# A minibinder for a bacterial coiled coil domain-containing protein

Target sequence: MEVKDYCKAMLAEVNAWKEKLDALKKVADNYDAAEKEKILPLIGQIEQQVAAAQARVDELENECPSDWSPMKDELDDLFGTVGNSVDRAWRDFDRGWVDLEG

Starting binder: SFRELMMIMTQIELLFYKILIFFTRRKIRKVSKRVKKTGSKSDKKELKSLRRQLFFFQSEYDHYQRLFRYLSQ

The two are predicted to dock like this:
Amino acid sequence: MEVKDYCKAMLAEVNAWKEKLDALKKVADNYDAAEKEKILPLIGQIEQQVAAAQARVDELENECPSDWSPMKDELDDLFGTVGNSVDRAWRDFDRGWVDLEG
Amino acid sequence: SFRELMMIMTQIELLFYKILIFFTRRKIRKVSKRVKKTGSKSDKKELKSLRRQLFFFQSEYDHYQRLFRYLSQ
């Protein structure tokens, strides 16, 4: 993967998280106020971190480091099987939620 | 820096799995109550599936914790 490809992959990942946050908020609406009170601060922390990540990605698109090769293995690890585990976990969670009929 | 971006993205993963673990534990509590009331075979199968799912999410959380500690050094 080329250096500019990693920058693009990170931007795509940040944008994907914005959609996952919306889905998390919708799922949280299915819980009572006491349960929401425990979950909403965590969702808020993710929103804050996504905003911080967006700012960092914007900086990298303008100043993407040419010397990413020492970090290539860490990047492949993050975006490879480990990096894709969120999508798998979301599919398993969403499938289990849909299969639970009230 | 790029290291900071990687740490932020790992932290997002940790928070996400924390939420998934919370949801899964709540489902397990609800299904466990149904199993006690009905004894249904399908409810028992669902409970086993949810416990496997919880174990997977906890394992993923532990993995990202180790990655975050590595990135922090």

The target is a bacterial coiled coil domain-containing protein, possibly a single domain of it. The binder's helix 1 lies along a mostly helical, largely nonpolar site that runs from target M10 and L60, past W17, to F93 and L100. Helix 2 flanks it, near target E74 and A89.

All structures and binding outcomes here are computed predictions, not laboratory measurements. Swaps name binder residues, and each trial is compared with the template, the best design so far.

## The middle of helix 1

Trial 1. What does I12M do?

Result: It is predicted to be neutral and is not kept. Methionine meets target W17, Q49 and V50 just as isoleucine does, suggesting that either nonpolar shape fits.

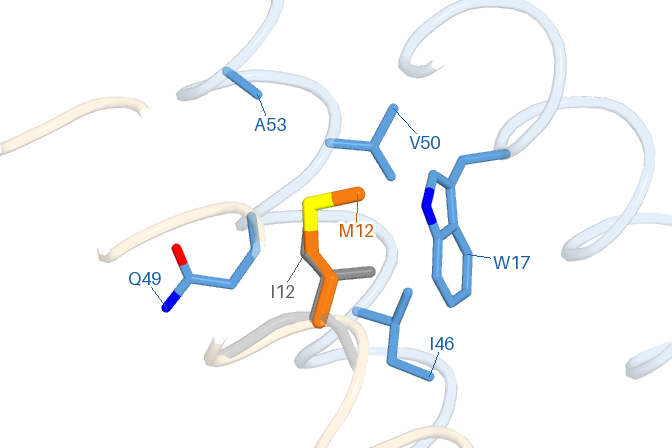
I12M beside target W17, Q49 and V50, with the old side chain gray, the new one orange and target residues blue. These views use one predicted model apiece and draw its polar contacts as dashes; the text follows the consensus of the predictions, so the two can differ.

Trial 2. How does Y17M fare?

Result: Predicted binding is about the same, so the template stays. Contact shifts from target A89 to V86, trading one small nonpolar partner for another.

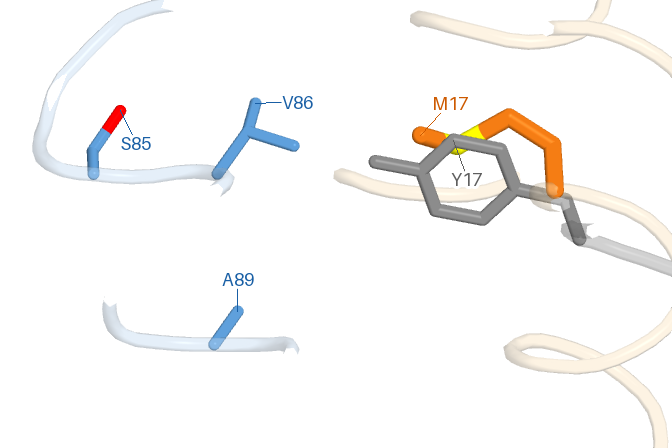
Y17M with target S85, V86 and A89.

Trial 3. What follows from E13H?

Result: The design is predicted to bind more tightly and becomes the template. Binder E13 rests on target V86, close to the target's own E13, whereas histidine lies against target W17. Relief of repulsion between the negative charges is a plausible reason.

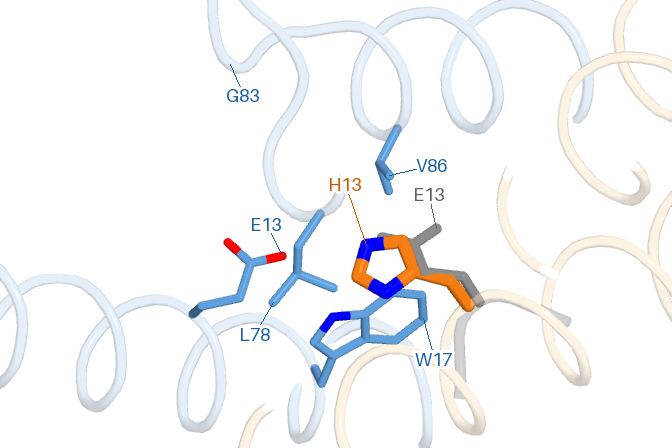
E13H with target E13, W17 and V86.

## The helix ends and the nonpolar face

Trial 4. What happens with F2N/Y70L?

Result: The pair is predicted to be neutral and is set aside. Binder N2 keeps target P65 and W68 and hydrogen-bonds to D67, but gives up M10, L60, M71 and L75. Binder L70 lacks tyrosine's hydrogen bond to target E74. The contacts do not explain why these losses cost so little.

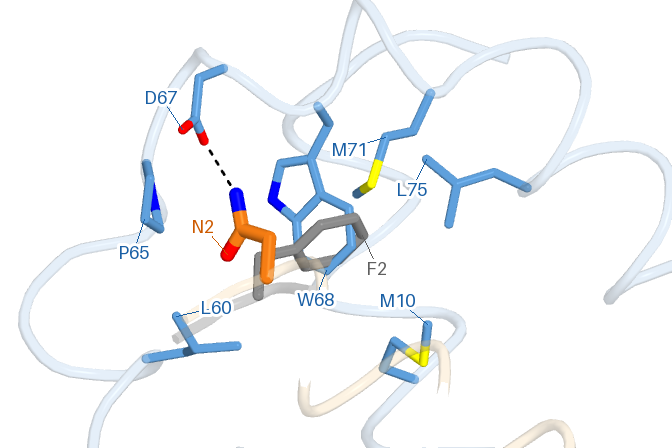
F2N with target M10, P65, D67 and W68.

Trial 5. What is the effect of F16M/I19L/K27I/K30Q?

Result: This is expected to be a weaker binder, and the template stands. Position 16 keeps target W17 but trades V86 and W90 for L24 and I46. Position 19 trades target I39 and I43 for I46. Binder I27 loses a hydrogen bond to target G96, while it and binder Q30 touch target L100. Lost aromatic packing may matter, but no swap is isolated.

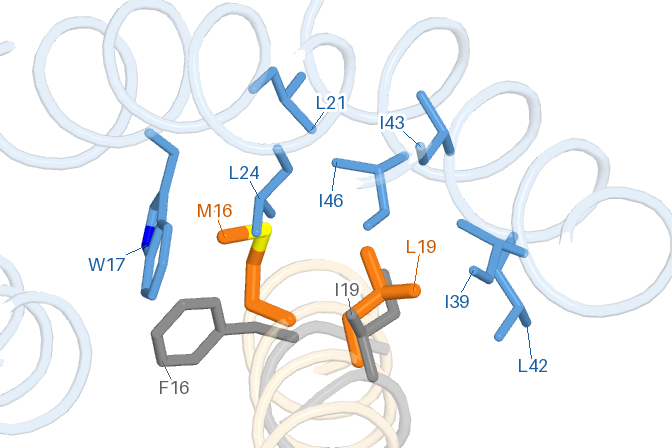
F16M/I19L with target W17, L24, I39 and I46.

Trial 6. How does I12L compare?

Result: No real change in binding is predicted, so isoleucine stays. Leucine keeps target W17, Q49 and V50 and adds I46. As with methionine, the position seems to accept a similarly sized nonpolar chain.

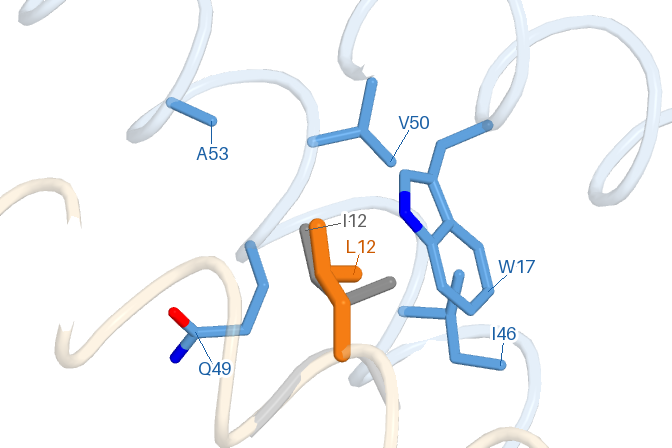
I12L with target W17, I46, Q49 and V50.

Trial 7. What does L67Q do?

Result: The swap is predicted to be neutral and is not adopted. Leucine on helix 2 touches target E74, D77 and L78, while glutamine finds no lasting partner. This flanking contact appears dispensable in this template.

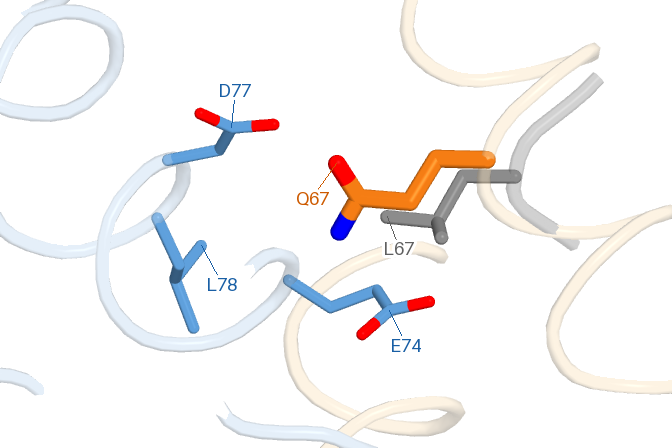
L67Q with target E74, D77 and L78.

Trial 8. What comes of K27L?

Result: Binding is expected to stay about level, and the template is unchanged. Leucine keeps target L100 but loses D99 and the hydrogen bond to the G96 backbone. Binder V31 now also meets target L100, perhaps offsetting the loss.

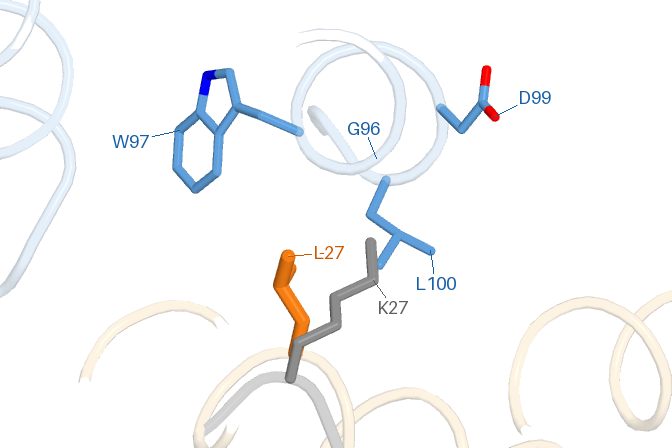
K27L with target G96, D99 and L100.

Trial 9. How does H13M/I19R/F23Y/R26H fare?

Result: The set is predicted to be strongly deleterious and is dropped. In the template, binder H13 meets target W17, binder I19 and F23 cover a nonpolar patch around target I39, and binder R26 forms a salt bridge with target E35. The variant cannot be placed reliably, so its contacts are unknown. Burying arginine's charge and losing the salt bridge are possible causes.

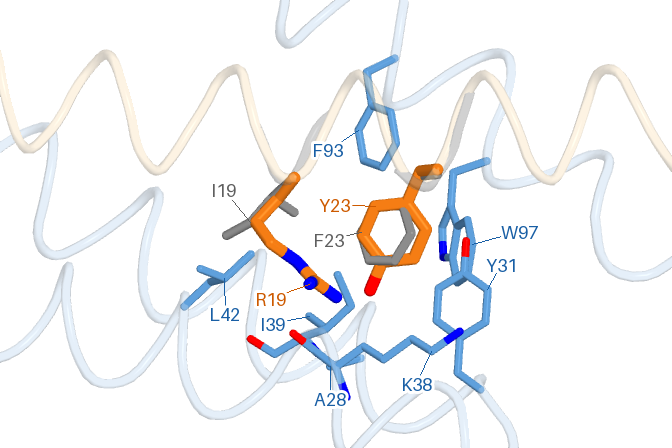
I19R/F23Y laid onto the earlier design's pose, with target Y31, I39, L42 and F93.

Trial 10. What about I8K/F56K?

Result: The design is predicted to bind more weakly, so neither swap is kept. Binder K8 retains target A52 but loses Q49 and A53. Binder K56 leaves target A89 for a salt bridge with D92, close to the positive R88. Charge seems a poor substitute for nonpolar packing at one or both positions.

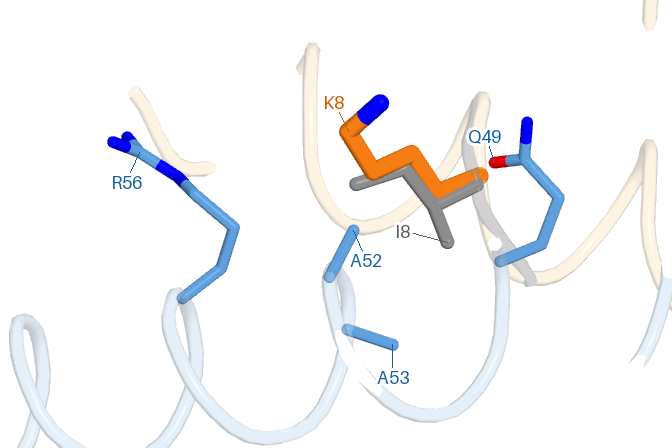
I8K with target Q49, A52 and A53.

## The patches around target M10 and F93

Trial 11. What does F2M/L5I/M9F/S49R do?

Result: This is expected to be a stronger binder, and it becomes the template. Binder F9 keeps methionine's partners, target E13, V14 and L78, and adds M10, A53 and F79. Binder M2 and I5 touch less than their predecessors but both keep target M10, and binder R49 only grazes target D92 and G96. The ring may fill nonpolar space more fully, though no swap can be credited alone.

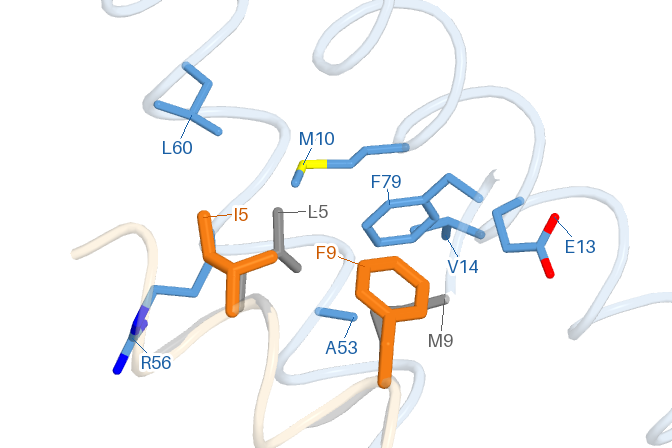
L5I/M9F with target M10, V14, A53, L60 and F79.

Trial 12. What follows from T24Q/K27L?

Result: The pair is predicted to be beneficial and is carried forward. Position 24 only brushes target F93, before and after. Where lysine touches just target L100, leucine also reaches F93, W97 and E101, a largely nonpolar setting that should suit it. Yet K27L alone is predicted to be neutral in trial 8, so the gain may depend on T24Q or on the changed template.

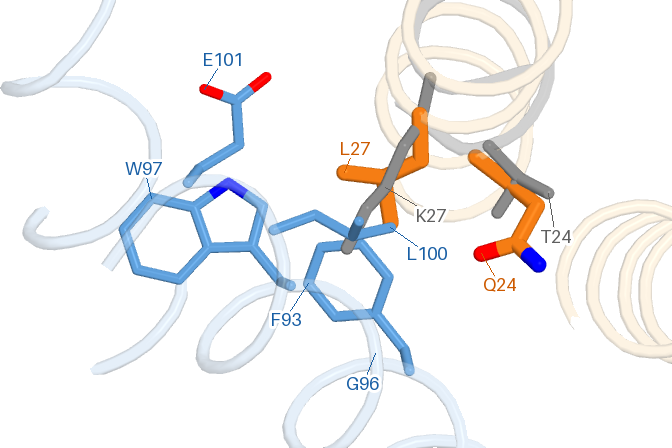
T24Q/K27L with target F93, W97, L100 and E101.

Trial 13. How does I5N/L67I compare?

Result: It is predicted to bind far more weakly and is discarded. Binder N5 hydrogen-bonds to target R56 but loses L60, and binder I67 loses target L78. A polar amide beside target M10 may be costly to bury, although the swaps are not tested separately.

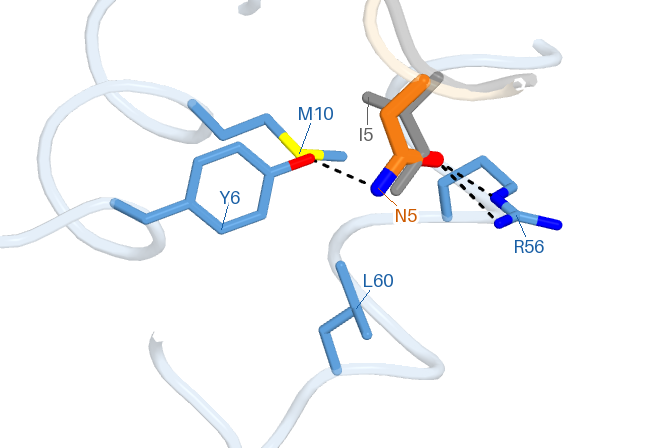
I5N with target M10, R56 and L60.

Trial 14. What is the effect of F23L?

Result: The swap is predicted to be deleterious, so phenylalanine stays. Leucine holds target Y31, I39 and F93 but no longer reaches V27 or A28. The smaller side chain probably leaves this pocket underfilled.

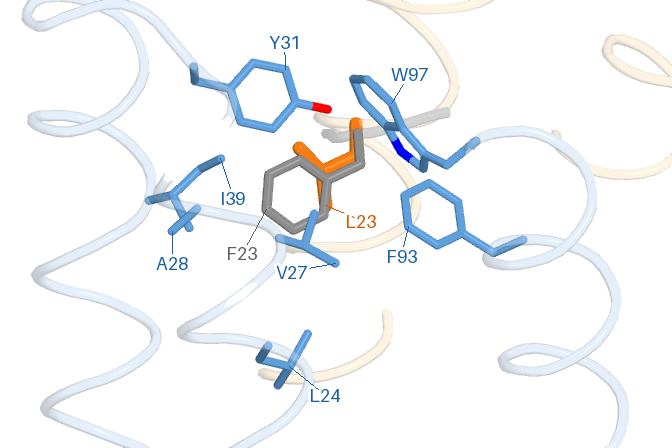
F23L with target V27, A28, Y31, I39 and F93.

Trial 15. What happens with L27W?

Result: A weaker binder is expected, and leucine remains. Tryptophan keeps target W97, L100 and E101 but loses F93. Nearby, binder I19 loses target I39 and binder F23 loses target A28, suggesting that the bulky ring disturbs neighboring packing.

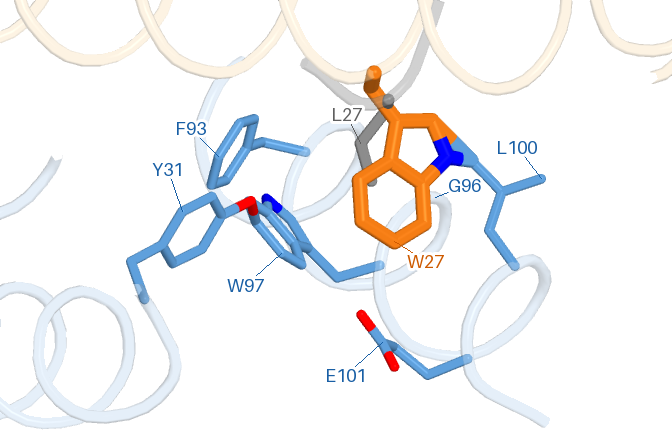
L27W with target F93, W97, L100 and E101.

## Helix 1 and the helix 2 flank

Trial 16. What comes of I5L/L15F/F56L/L67F?

Result: The design is predicted to bind more weakly and is not kept. Binder L5 trades target L60 for A53 and V57, and binder F15 adds target L42. Binder L56 loses target A89, while binder F67 keeps leucine's partners. Trial 10 also removes the ring at 56, but neither trial isolates its role.

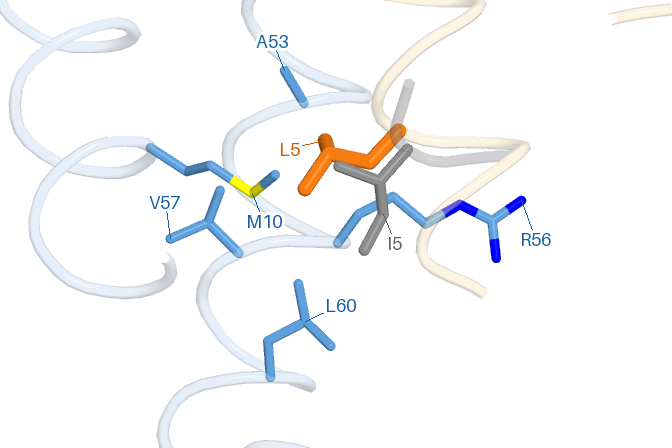
I5L with target M10, A53, V57 and L60.

Trial 17. How does L67M fare?

Result: It is predicted to be neutral, leaving the template as it is. Methionine keeps target E74 and L78 and adds D77. Together with L67Q, this suggests a fairly tolerant position.

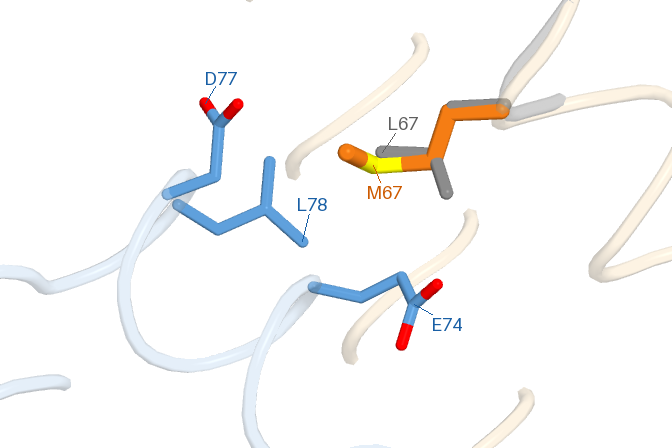
L67M with target E74, D77 and L78.

Trial 18. What does E4R/M6H/H13F/L27M do?

Result: This is expected to be a much weaker binder and is set aside. Binder R4 replaces a salt bridge to target R56 with a like charge, and binder H6 loses target E74 and L78. Binder F13 adds target F79 and V82, while binder M27 loses target E101. The losses early in helix 1 may outweigh the added packing, but the effects cannot be separated.

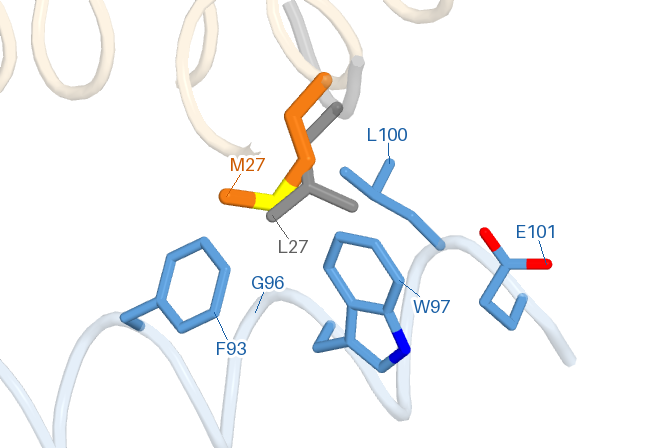
L27M with target F93, W97, L100 and E101.

Trial 19. What about M6Q/F9Y/Y17H/Y70R?

Result: The set is predicted to be strongly deleterious, and the template stands. Binder Q6 loses target M71, E74 and L75, and binder H17 barely reaches the target. Binder Y9 hydrogen-bonds to the target M10 backbone, and binder R70 forms a salt bridge with target D77. These new bonds probably fail to repay the cost of putting polar groups against nonpolar surface.

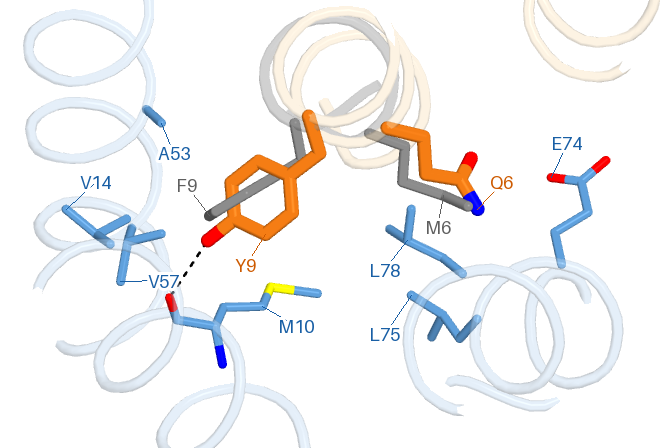
M6Q/F9Y with target M10, V14, L75 and L78.

## The whole interface

The best design comes from trial 12. It carries F2M/L5I/M9F/E13H/T24Q/K27L/S49R and is predicted to bind far more tightly than the start, with a confidently modelled interface.

Final sequence: SMREIMMIFTQIHLLFYKILIFFQRRLIRKVSKRVKKTGSKSDKKELKRLRRQLFFFQSEYDHYQRLFRYLSQ

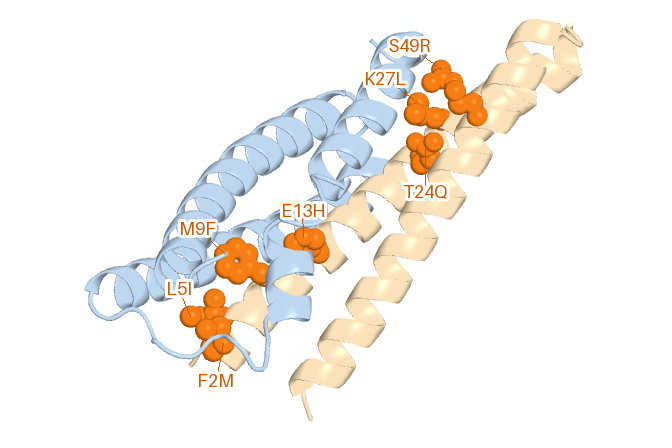
The final complex, with the target pale blue, the binder pale orange and side chains that differ from the start as orange spheres.

The predictions favor a long nonpolar face on helix 1. The clearest evidence, from single swaps, supports phenylalanine over leucine at 23, leucine over tryptophan at 27, and histidine over glutamate at 13, near the target's E13. Combined swaps suggest, less certainly, aliphatic side chains at 5, 6, 8 and 19, phenylalanine at 9, 16 and 56, and salt bridges from binder E4 to target R56 and binder R26 to target E35.

Position 12 accepts several medium nonpolar side chains, and positions 2, 17, 67 and 70 show some latitude. The predictions disfavor designs that put charged or polar groups into the nonpolar patches, even when they gain a hydrogen bond or salt bridge.